How do you grip a surface where greasy methionines and leucines lie next to charged lysines and arginines? Nonpolar side chains tend to favor burial, while charges need water or a partner. That is the problem our nanobody faces across the helices and loops of its target, a putative zinc ribbon domain-containing protein.

Here is the target: MDQTTKQMCESCGMPTDDKTSSKFDTRYCIYCQDQNTRVLKSKKEVREGSIQAAMRLMNKSRKEAEKMADEMMSKLPRWQTQKRIS

And here is the starting binder: EVQLVESGGGLVQPGGSLTLSCAASGFDSGHNIDAWYRQAPGKKRELVAGIMQLDVTYYMDSVKGRFTISRDNAKNSVYLQMNSLRAEDTAVYYCARILYNGHDVDNYKISWGQGTLVTVSS

A model of the two together, with the target as the first chain:
């Protein structure tokens, strides 16, 4: 069995491996967590990136791309709703 | 580099069904989306269906309810089941693997197959 375990960034959903997982927190990819500052991108930043990708790659209007991004992000652990979280 | 090979195209009557297959081989540095696109003569290539991380699927409006995208990770393969085919579905169908880095919107990569022709005609 391949010892490399494919994982998913819990913030943006992109696949990760040993090279693209954050060295500070393997739940996140190196694009979501800055490898110098440890700062995670905001929800707005991650959402906008996902919207732009859908518009460019899927020929979707911004409104439809927002729906796709929101649906995908709602399934990711970082954005799971907790009680009284805004 | 990843190599994508489509199969399963052909001539089918309206109302008929076809299953397209896409086999991936070679080195794949990662991807977010497996997708099917199509291009009819004189038209732009358009996204037909996509399957994302967490098995989130997407379909263009005109194929919803008729087409189903799926994949088999063990076989490194992606499928498009096409039912209730119509003349307007006639096109060359391409599978694609897409890696997008949503943190840098100019940094995405699409790998394409060579295409398989689907003709829907009486």
């Amino acid at each position: 069995m391949d010892q490399t375990t494919k994982q998913m960034c819990e913030s943006c959903g992109m696949p990760t491996d040993d090279k693209t997982s954050s060295k500070f927190d393997t739940r996140y990819c190196i694009y979501c967590q800055d490898q110098n500052t440890r700062v995670l991108k905001s929800k707005k930043e991650v959402r906008e990136g996902s919207i732009q990708a859908a518009m460019r790659l899927m020929n979707k209007s911004r409104k439809e791309a927002e729906k796709m991004a929101d649906e995908m992000m709602s399934k990711l652990p970082r954005w799971q709703t907790q009680k009284r979280i805004s | 580099e990843v190599q994508l090979v489509e199969s399963g195209g052909g001539l089918v009557q309206p109302g008929g069904s076809l299953t397209l297959s896409c086999a991936a081989s070679g080195f794949d540095s990662g991807h977010n989306i497996d997708a099917w696109y199509r291009q009819a003569p004189g038209k732009k290539r358009e996204l037909v269906a996509g399957i994302m991380q967490l098995d989130v699927t997407y379909y263009m409006d005109s194929v919803k309810g008729r087409f189903t995208i799926s994949r088999d990770n063990a076989k490194n393969s992606v499928y498009l089941q096409m039912n209730s085919l119509r003349a307007e579905d006639t096109a060359v169908y391409y599978c694609a693997r897409i890696l997008y880095n949503g943190h840098d919107v100019d940094n995405y990569k699409i790998s394409w197959g060579q295409g398989t022709l689907v003709t829907v005609s009486s």

Every structure and binding outcome here is a computational estimate, and none has been measured. Numbering runs sequentially along each chain, without an antibody scheme, and CDR1 to CDR3 are the binder's variable loops. Each mutant is built on, and compared with, the best so far, which we call the working design.

## Tyr100Arg

In the Tyr100Arg mutant, the binder's predicted hold is about unchanged. This CDR3 tyrosine rests against target Ala53 and Leu57. Arginine keeps Ala53 and trades Leu57 for Met14 as the binder shifts position. Binder Ile33 picks up Leu57, perhaps compensating. We keep tyrosine.

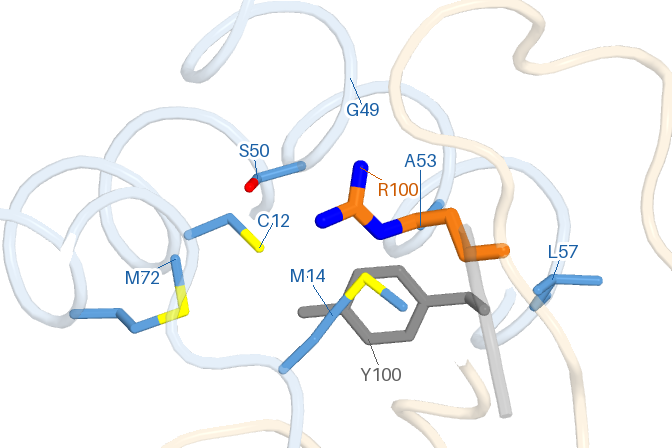
Tyr100Arg, with the old side chain in gray, the new in orange, and target residues including Met14, Ala53 and Leu57 in blue. Here and below, any dashes link polar atoms that lie close in one sampled model; the text follows the consensus of the predictions, so the two can differ.

## Gly102Ile

Gly102Ile is expected to leave the binder binding more tightly. Glycine, in CDR3, only grazes target Gly49 and Ser50, whereas isoleucine settles against Cys12, Val46 and Gly49. Filling this space with a nonpolar side chain plausibly outweighs a lost hydrogen bond from binder Tyr37. We carry the change forward.

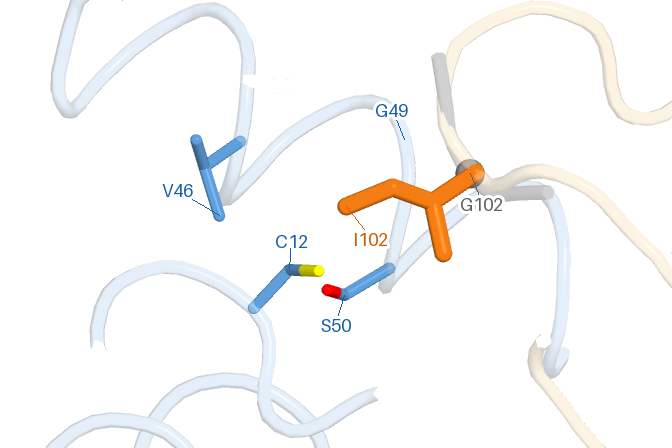
Gly102Ile beside target Cys12, Val46, Gly49 and Ser50.

## Asp28Thr

For Asp28Thr, the affinity prediction is no real departure from the working design. Neither side chain at this CDR1 position makes lasting contact with the target, which may be why the charge matters little. Aspartate stays.

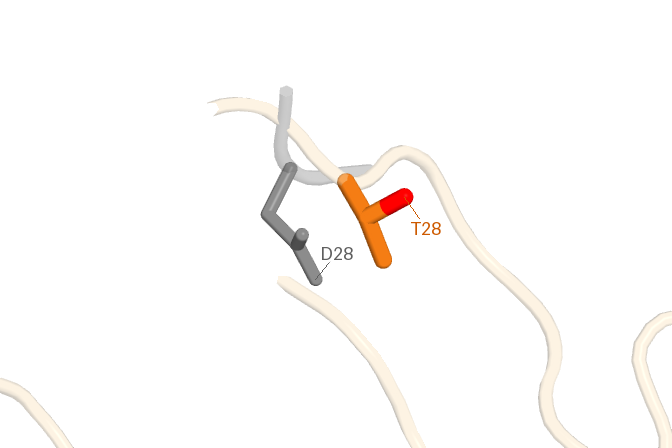
Asp28Thr, with no target residue near enough to draw.

## His31Val

After His31Val, modelled affinity is roughly level with the working design. In CDR1, histidine touches target Cys12 and Met14 and hydrogen-bonds to the Cys12 backbone. Valine gives up that bond and lies against Met14 and Pro15, apparently an even trade. We keep histidine.

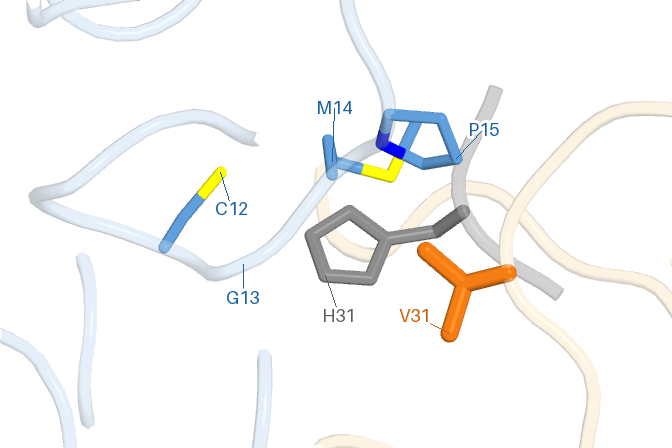
His31Val beside target Cys12, Met14 and Pro15.

## Tyr108Leu

Between the working design and the Tyr108Leu mutant, the better predicted binder is the working design. Both CDR3 side chains touch target Leu57. The losses lie elsewhere, including binder Leu54's backbone hydrogen bond to target Lys75, so the cost may be indirect.

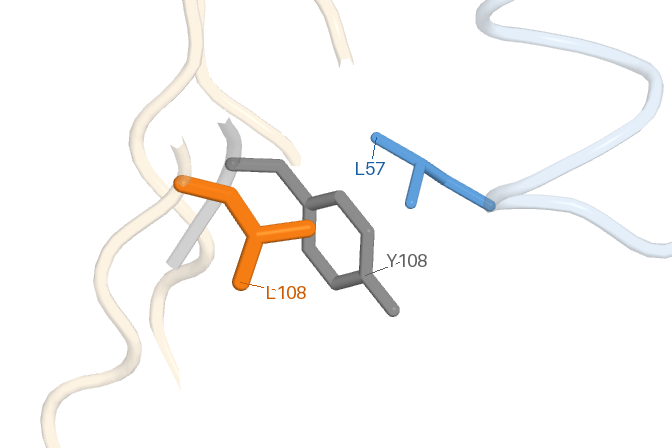
Tyr108Leu next to target Leu57.

## Ser29Phe, Tyr58Gln and Ile102Asp

Together, Ser29Phe, Tyr58Gln and Ile102Asp push predicted binding downward. The binder shifts, and position 102 leaves target Cys12, Val46 and Gly49 for Lys41. Binder Gln58 hydrogen-bonds to target Lys60, while binder Phe29 makes scant contact. Lost nonpolar packing is a reasonable suspect, but we cannot separate the three changes.

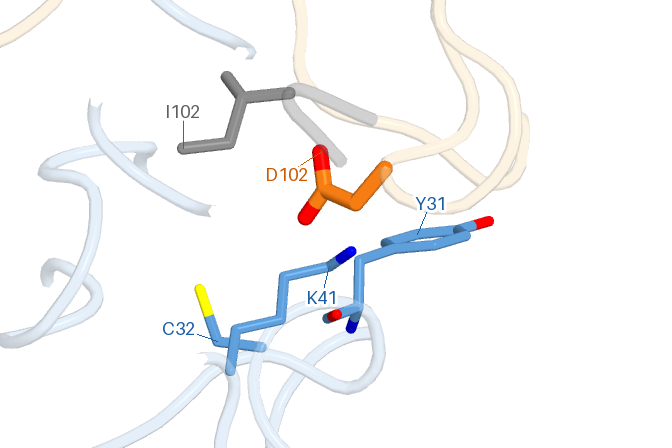
Ile102Asp near target Tyr31, Cys32 and Lys41, with the old binder overlaid on the new pose.

## Tyr108Asn

In the Tyr108Asn mutant, the computed hold is much the same, and tyrosine stays. Asparagine still touches target Leu57. The contacts don't explain why this small polar residue is tolerated where leucine is not.

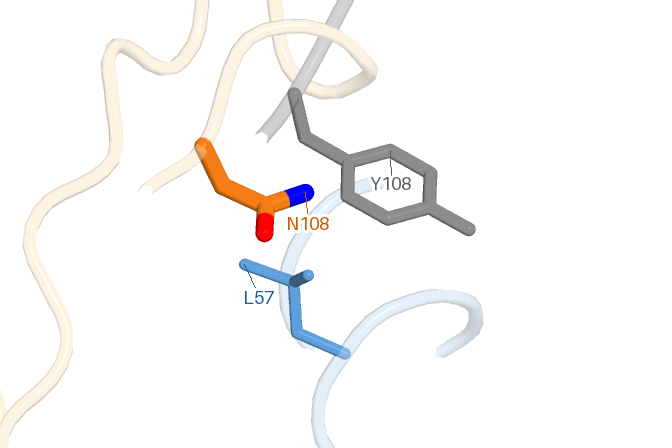
Tyr108Asn next to target Leu57.

## Ser29Phe, Ile33Arg and His103Phe

Ser29Phe, Ile33Arg and His103Phe are expected to leave binding about as tight as before. In CDR1, Phe29 reaches target Asp17, and Arg33 replaces packing against target Leu57 with a hydrogen bond to its backbone. In CDR3, Phe103 keeps histidine's neighbors. Losses elsewhere may offset any gains, and we adopt none of these changes.

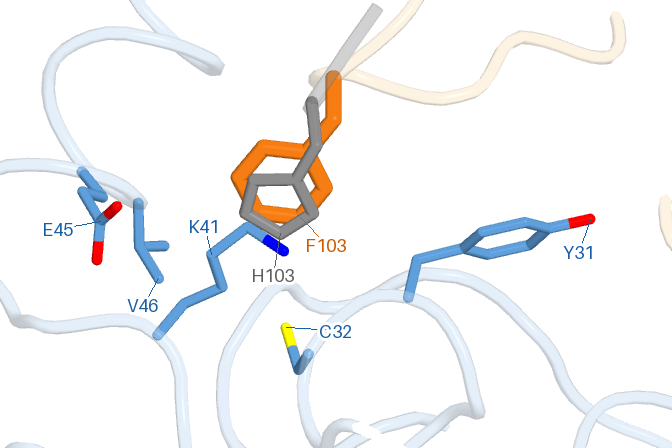
His103Phe among target Tyr31, Cys32, Lys41 and Val46.

## Tyr58Glu

For Tyr58Glu, predicted affinity stays close to the working design's, so we pass it over. Glutamate keeps this CDR2 position's contacts with target Met58, Lys60 and Met68 and adds a salt bridge to Lys60. That bridge may only repay the cost of stripping water from the charges.

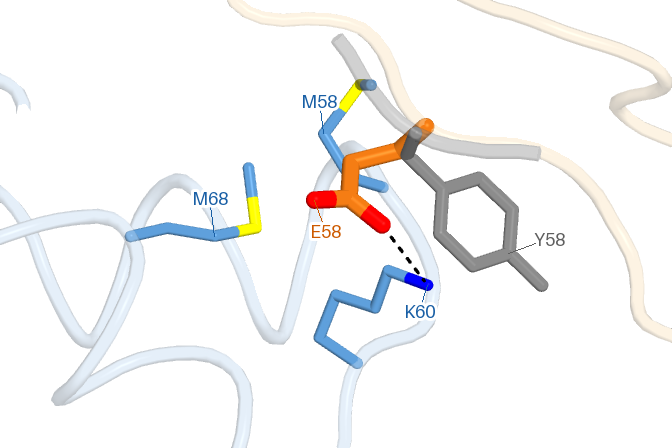
Tyr58Glu beside target Met58, Lys60 and Met68.

## Ser29Thr, Asn101Asp and Ile102Met

After Ser29Thr, Asn101Asp and Ile102Met, the binder shows a predicted loss in affinity. Its Thr29 has no stable contact, while Asp101 and Met102 keep their predecessors' partners. Next door, binder His103 loses target Cys32 and Val46, suggesting a disturbed CDR3 fit that we cannot assign to one change.

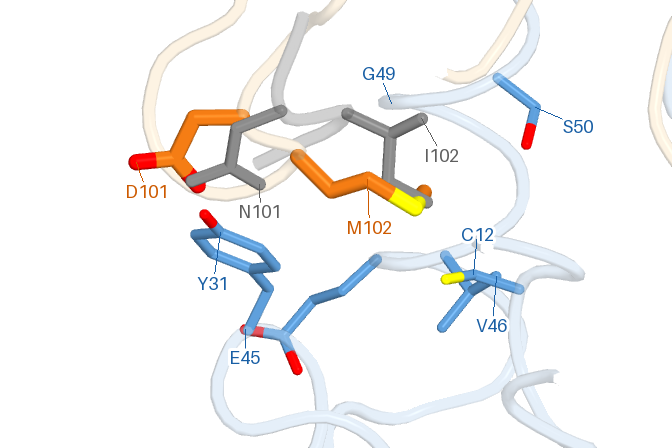
Ile102Met and Asn101Asp near target Cys12, Tyr31, Val46 and Gly49.

## Tyr58Gly

Tyr58Gly pushes predicted binding sharply upward. Glycine hardly reaches target Met58, Lys60 and Met68, where tyrosine rested. Yet binder Met52 now meets target Ala53 and Ala54, and binder Gln53 meets target Met72. Removing the side chain may let the rest of CDR2 seat more closely. This becomes the working design.

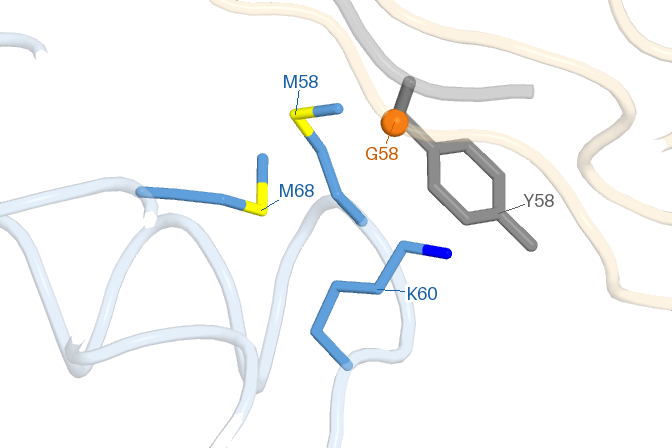
Tyr58Gly beside target Met58, Lys60 and Met68.

## Ser29Arg, Gln53Val and Tyr59Asp

With Ser29Arg, Gln53Val and Tyr59Asp, the modelled hold is essentially unchanged. Binder Arg29 only brushes target Asp17, and binder Val53 keeps target Gly13 and Met72. Binder position 59 bonds to target Lys60 through its backbone, which aspartate also supplies. The working design stands.

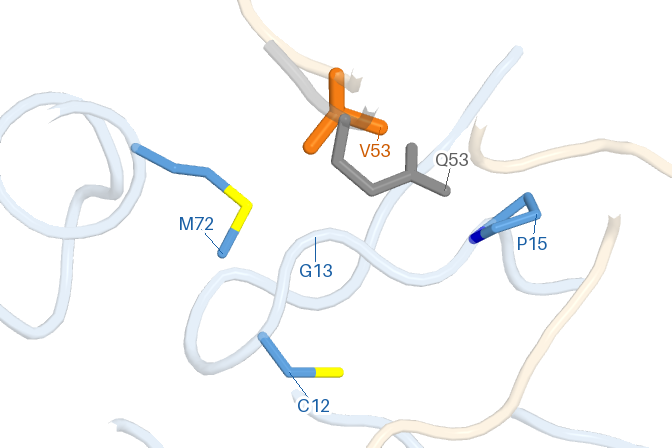
Gln53Val near target Gly13 and Met72.

## Val56Tyr

Val56Tyr is expected to leave the binder binding less tightly. Tyrosine keeps valine's contacts with target Met68, Glu71 and Met72 and adds a hydrogen bond to Lys75. However, binder Leu54 and Tyr59 lose their backbone hydrogen bonds to the target, so the larger ring may be unseating CDR2.

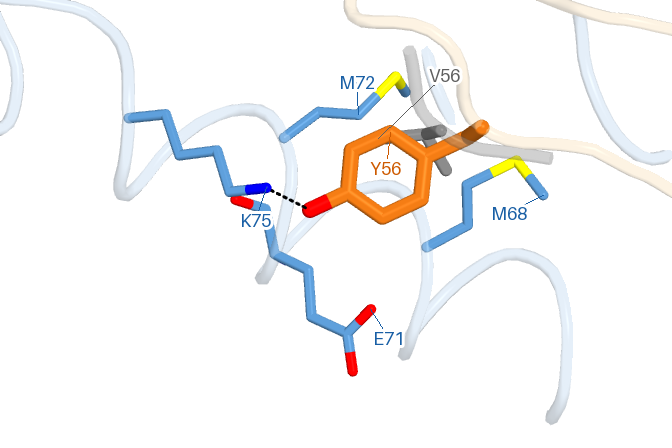
Val56Tyr against target Met68, Glu71, Met72 and Lys75.

## Gly50Glu

For Gly50Glu, the affinity prediction is a decline. Glycine scarcely meets target Met58, while glutamate contacts Met58 and Met68 and forms a salt bridge with Lys60. But binder Ile33, Met52 and Gln53 each lose a contact, again suggesting that extra bulk in CDR2 costs packing nearby.

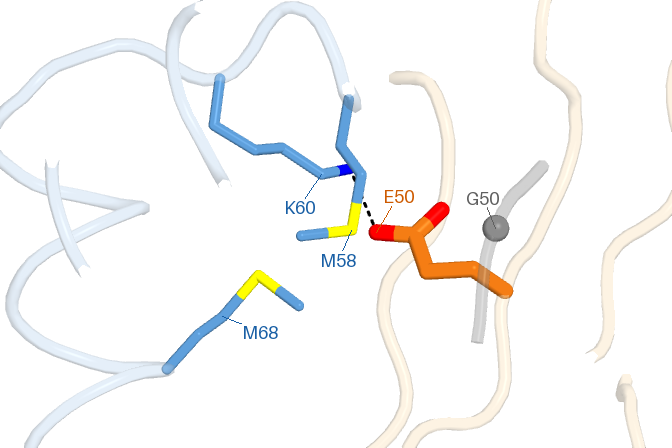
Gly50Glu beside target Met58, Lys60 and Met68.

## Asp28Thr, His31Asn and Met52Leu

After Asp28Thr, His31Asn and Met52Leu, the binder shows a computed gain in affinity. Its Leu52 keeps target Met58 and trades Ala53 and Ala54 for Met68. Binder Thr28 and Asn31 make only glancing contact, but nearby Phe27 now lies against target Pro15 and Asp17, and binder Ser29 hydrogen-bonds to the Pro15 backbone. CDR1 may sit better, though no single change earns the credit. All three go forward.

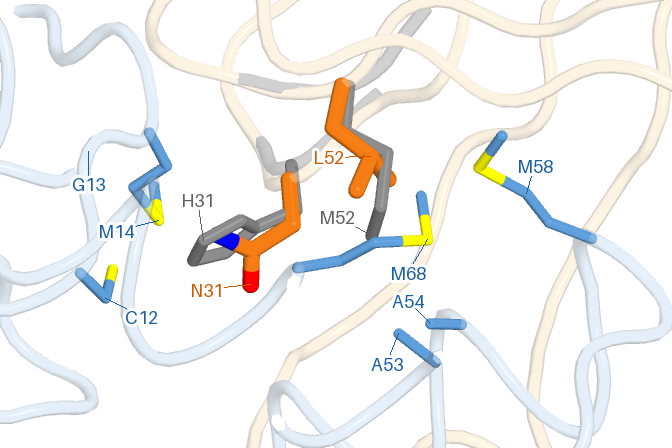
Met52Leu and His31Asn with target Cys12, Met14, Met58 and Met68.

## Ile102Thr

Between the working design and the Ile102Thr mutant, the binding prediction favors the working design. Isoleucine presses against target Cys12, Gly49 and Ser50, which the smaller, more polar threonine only skims. CDR1 contacts also slip. As with glycine, the space seems underfilled.

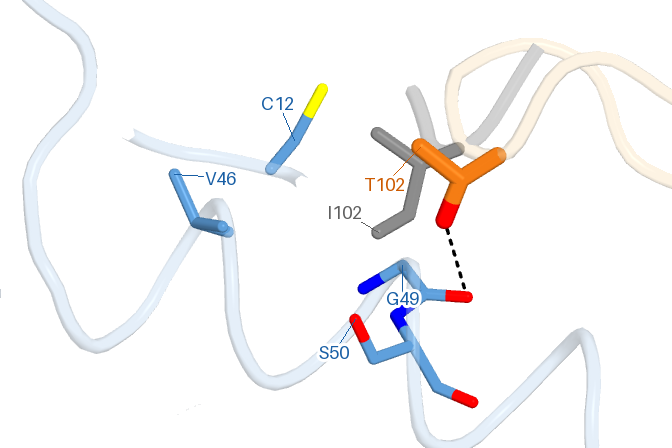
Ile102Thr beside target Cys12, Val46, Gly49 and Ser50.

## Phe27Tyr, Gly30Ala and Gly50Tyr

Together, Phe27Tyr, Gly30Ala and Gly50Tyr push predicted binding steeply downward. Binder position 27 loses target Pro15 and Asp17, and position 30 loses its backbone hydrogen bond to Pro15. Binder Tyr50 now meets target Met58, Lys60 and Met68, and the whole binder shifts. Disrupted CDR1, crowded CDR2 or both could be responsible.

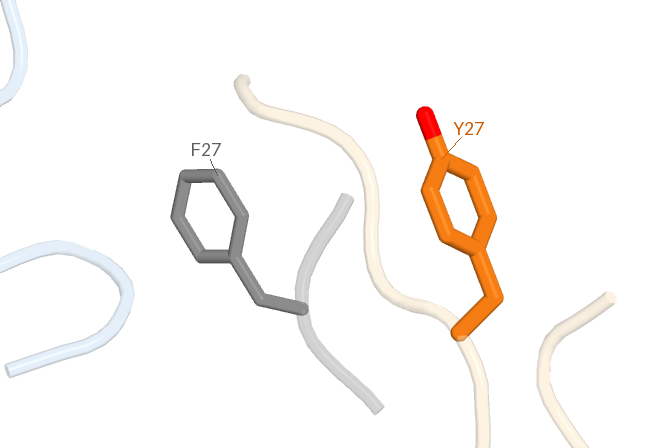
Phe27Tyr, with the old binder overlaid on the new pose and no target residue near enough to draw.

## His103Phe

In the His103Phe mutant, the predicted hold is about the same. Both rings sit among target Tyr31, Cys32, Lys41 and Val46, and phenylalanine also reaches Glu45. A flat ring may matter more here than polarity. Histidine stays.

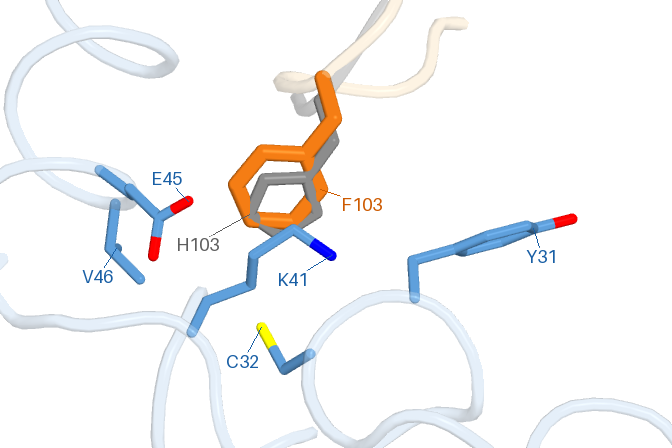
His103Phe among target Tyr31, Cys32, Lys41, Glu45 and Val46.

## Ser29Asp, Val56Ile and Gly58Asp

Ser29Asp, Val56Ile and Gly58Asp are expected to leave binding far weaker. Binder position 29 loses its hydrogen bonds to target Pro15 and Thr20, and neighboring CDR1 contacts go too. Binder Ile56 misses target Met68. A new salt bridge from binder Asp58 to target Lys60 evidently cannot compensate, though the individual effects remain entangled.

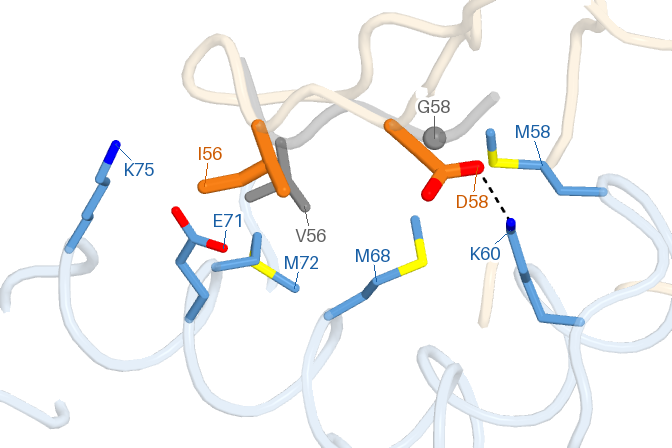
Val56Ile and Gly58Asp near target Lys60, Met68, Glu71 and Met72.

## What this target wants

The best design overall carries Asp28Thr, His31Asn, Met52Leu, Tyr58Gly and Gly102Ile. It is predicted to bind far better than the start, through a confidently modelled interface.

Here is its sequence: EVQLVESGGGLVQPGGSLTLSCAASGFTSGNNIDAWYRQAPGKKRELVAGILQLDVTGYMDSVKGRFTISRDNAKNSVYLQMNSLRAEDTAVYYCARILYNIHDVDNYKISWGQGTLVTVSS

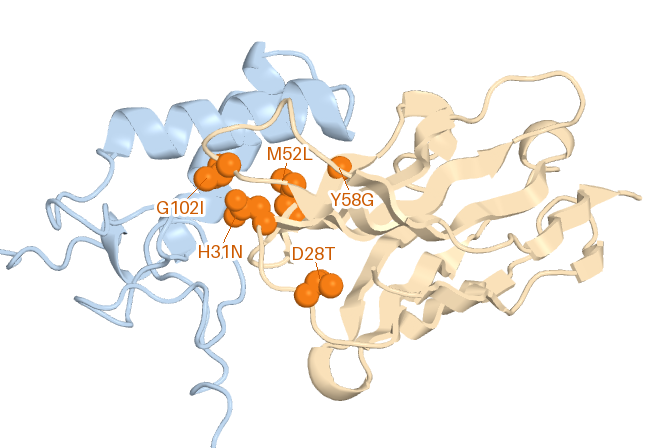
The whole final complex, with the target in pale blue, the binder in pale orange, and side chains that differ from the start as orange spheres.

In CDR3, the predictions favor nonpolar isoleucine at 102, against target Cys12, Gly49 and Ser50, and accept either histidine or phenylalanine at 103. Binder Ile98, Tyr100, Val105 and Tyr108 gather around target Leu57, while binder Asp106 pairs with target Arg56.

In CDR2, they favor glycine at 50 and 58, with aliphatic Leu52, Leu54 and Val56 covering the target's methionines. In CDR1, the favored arrangement has Phe27, Ser29 and Gly30 holding the target's Pro15 loop through ring packing and hydrogen bonds.

The predictions argue against a small or polar residue at binder position 102, added bulk at 50, a large ring at 56, leucine at 108, and combinations that loosen CDR1. Nor do they reward chasing target Lys60 with an acid, since no mutant that gains this salt bridge improves. Judge each new contact alongside what its neighbors lose.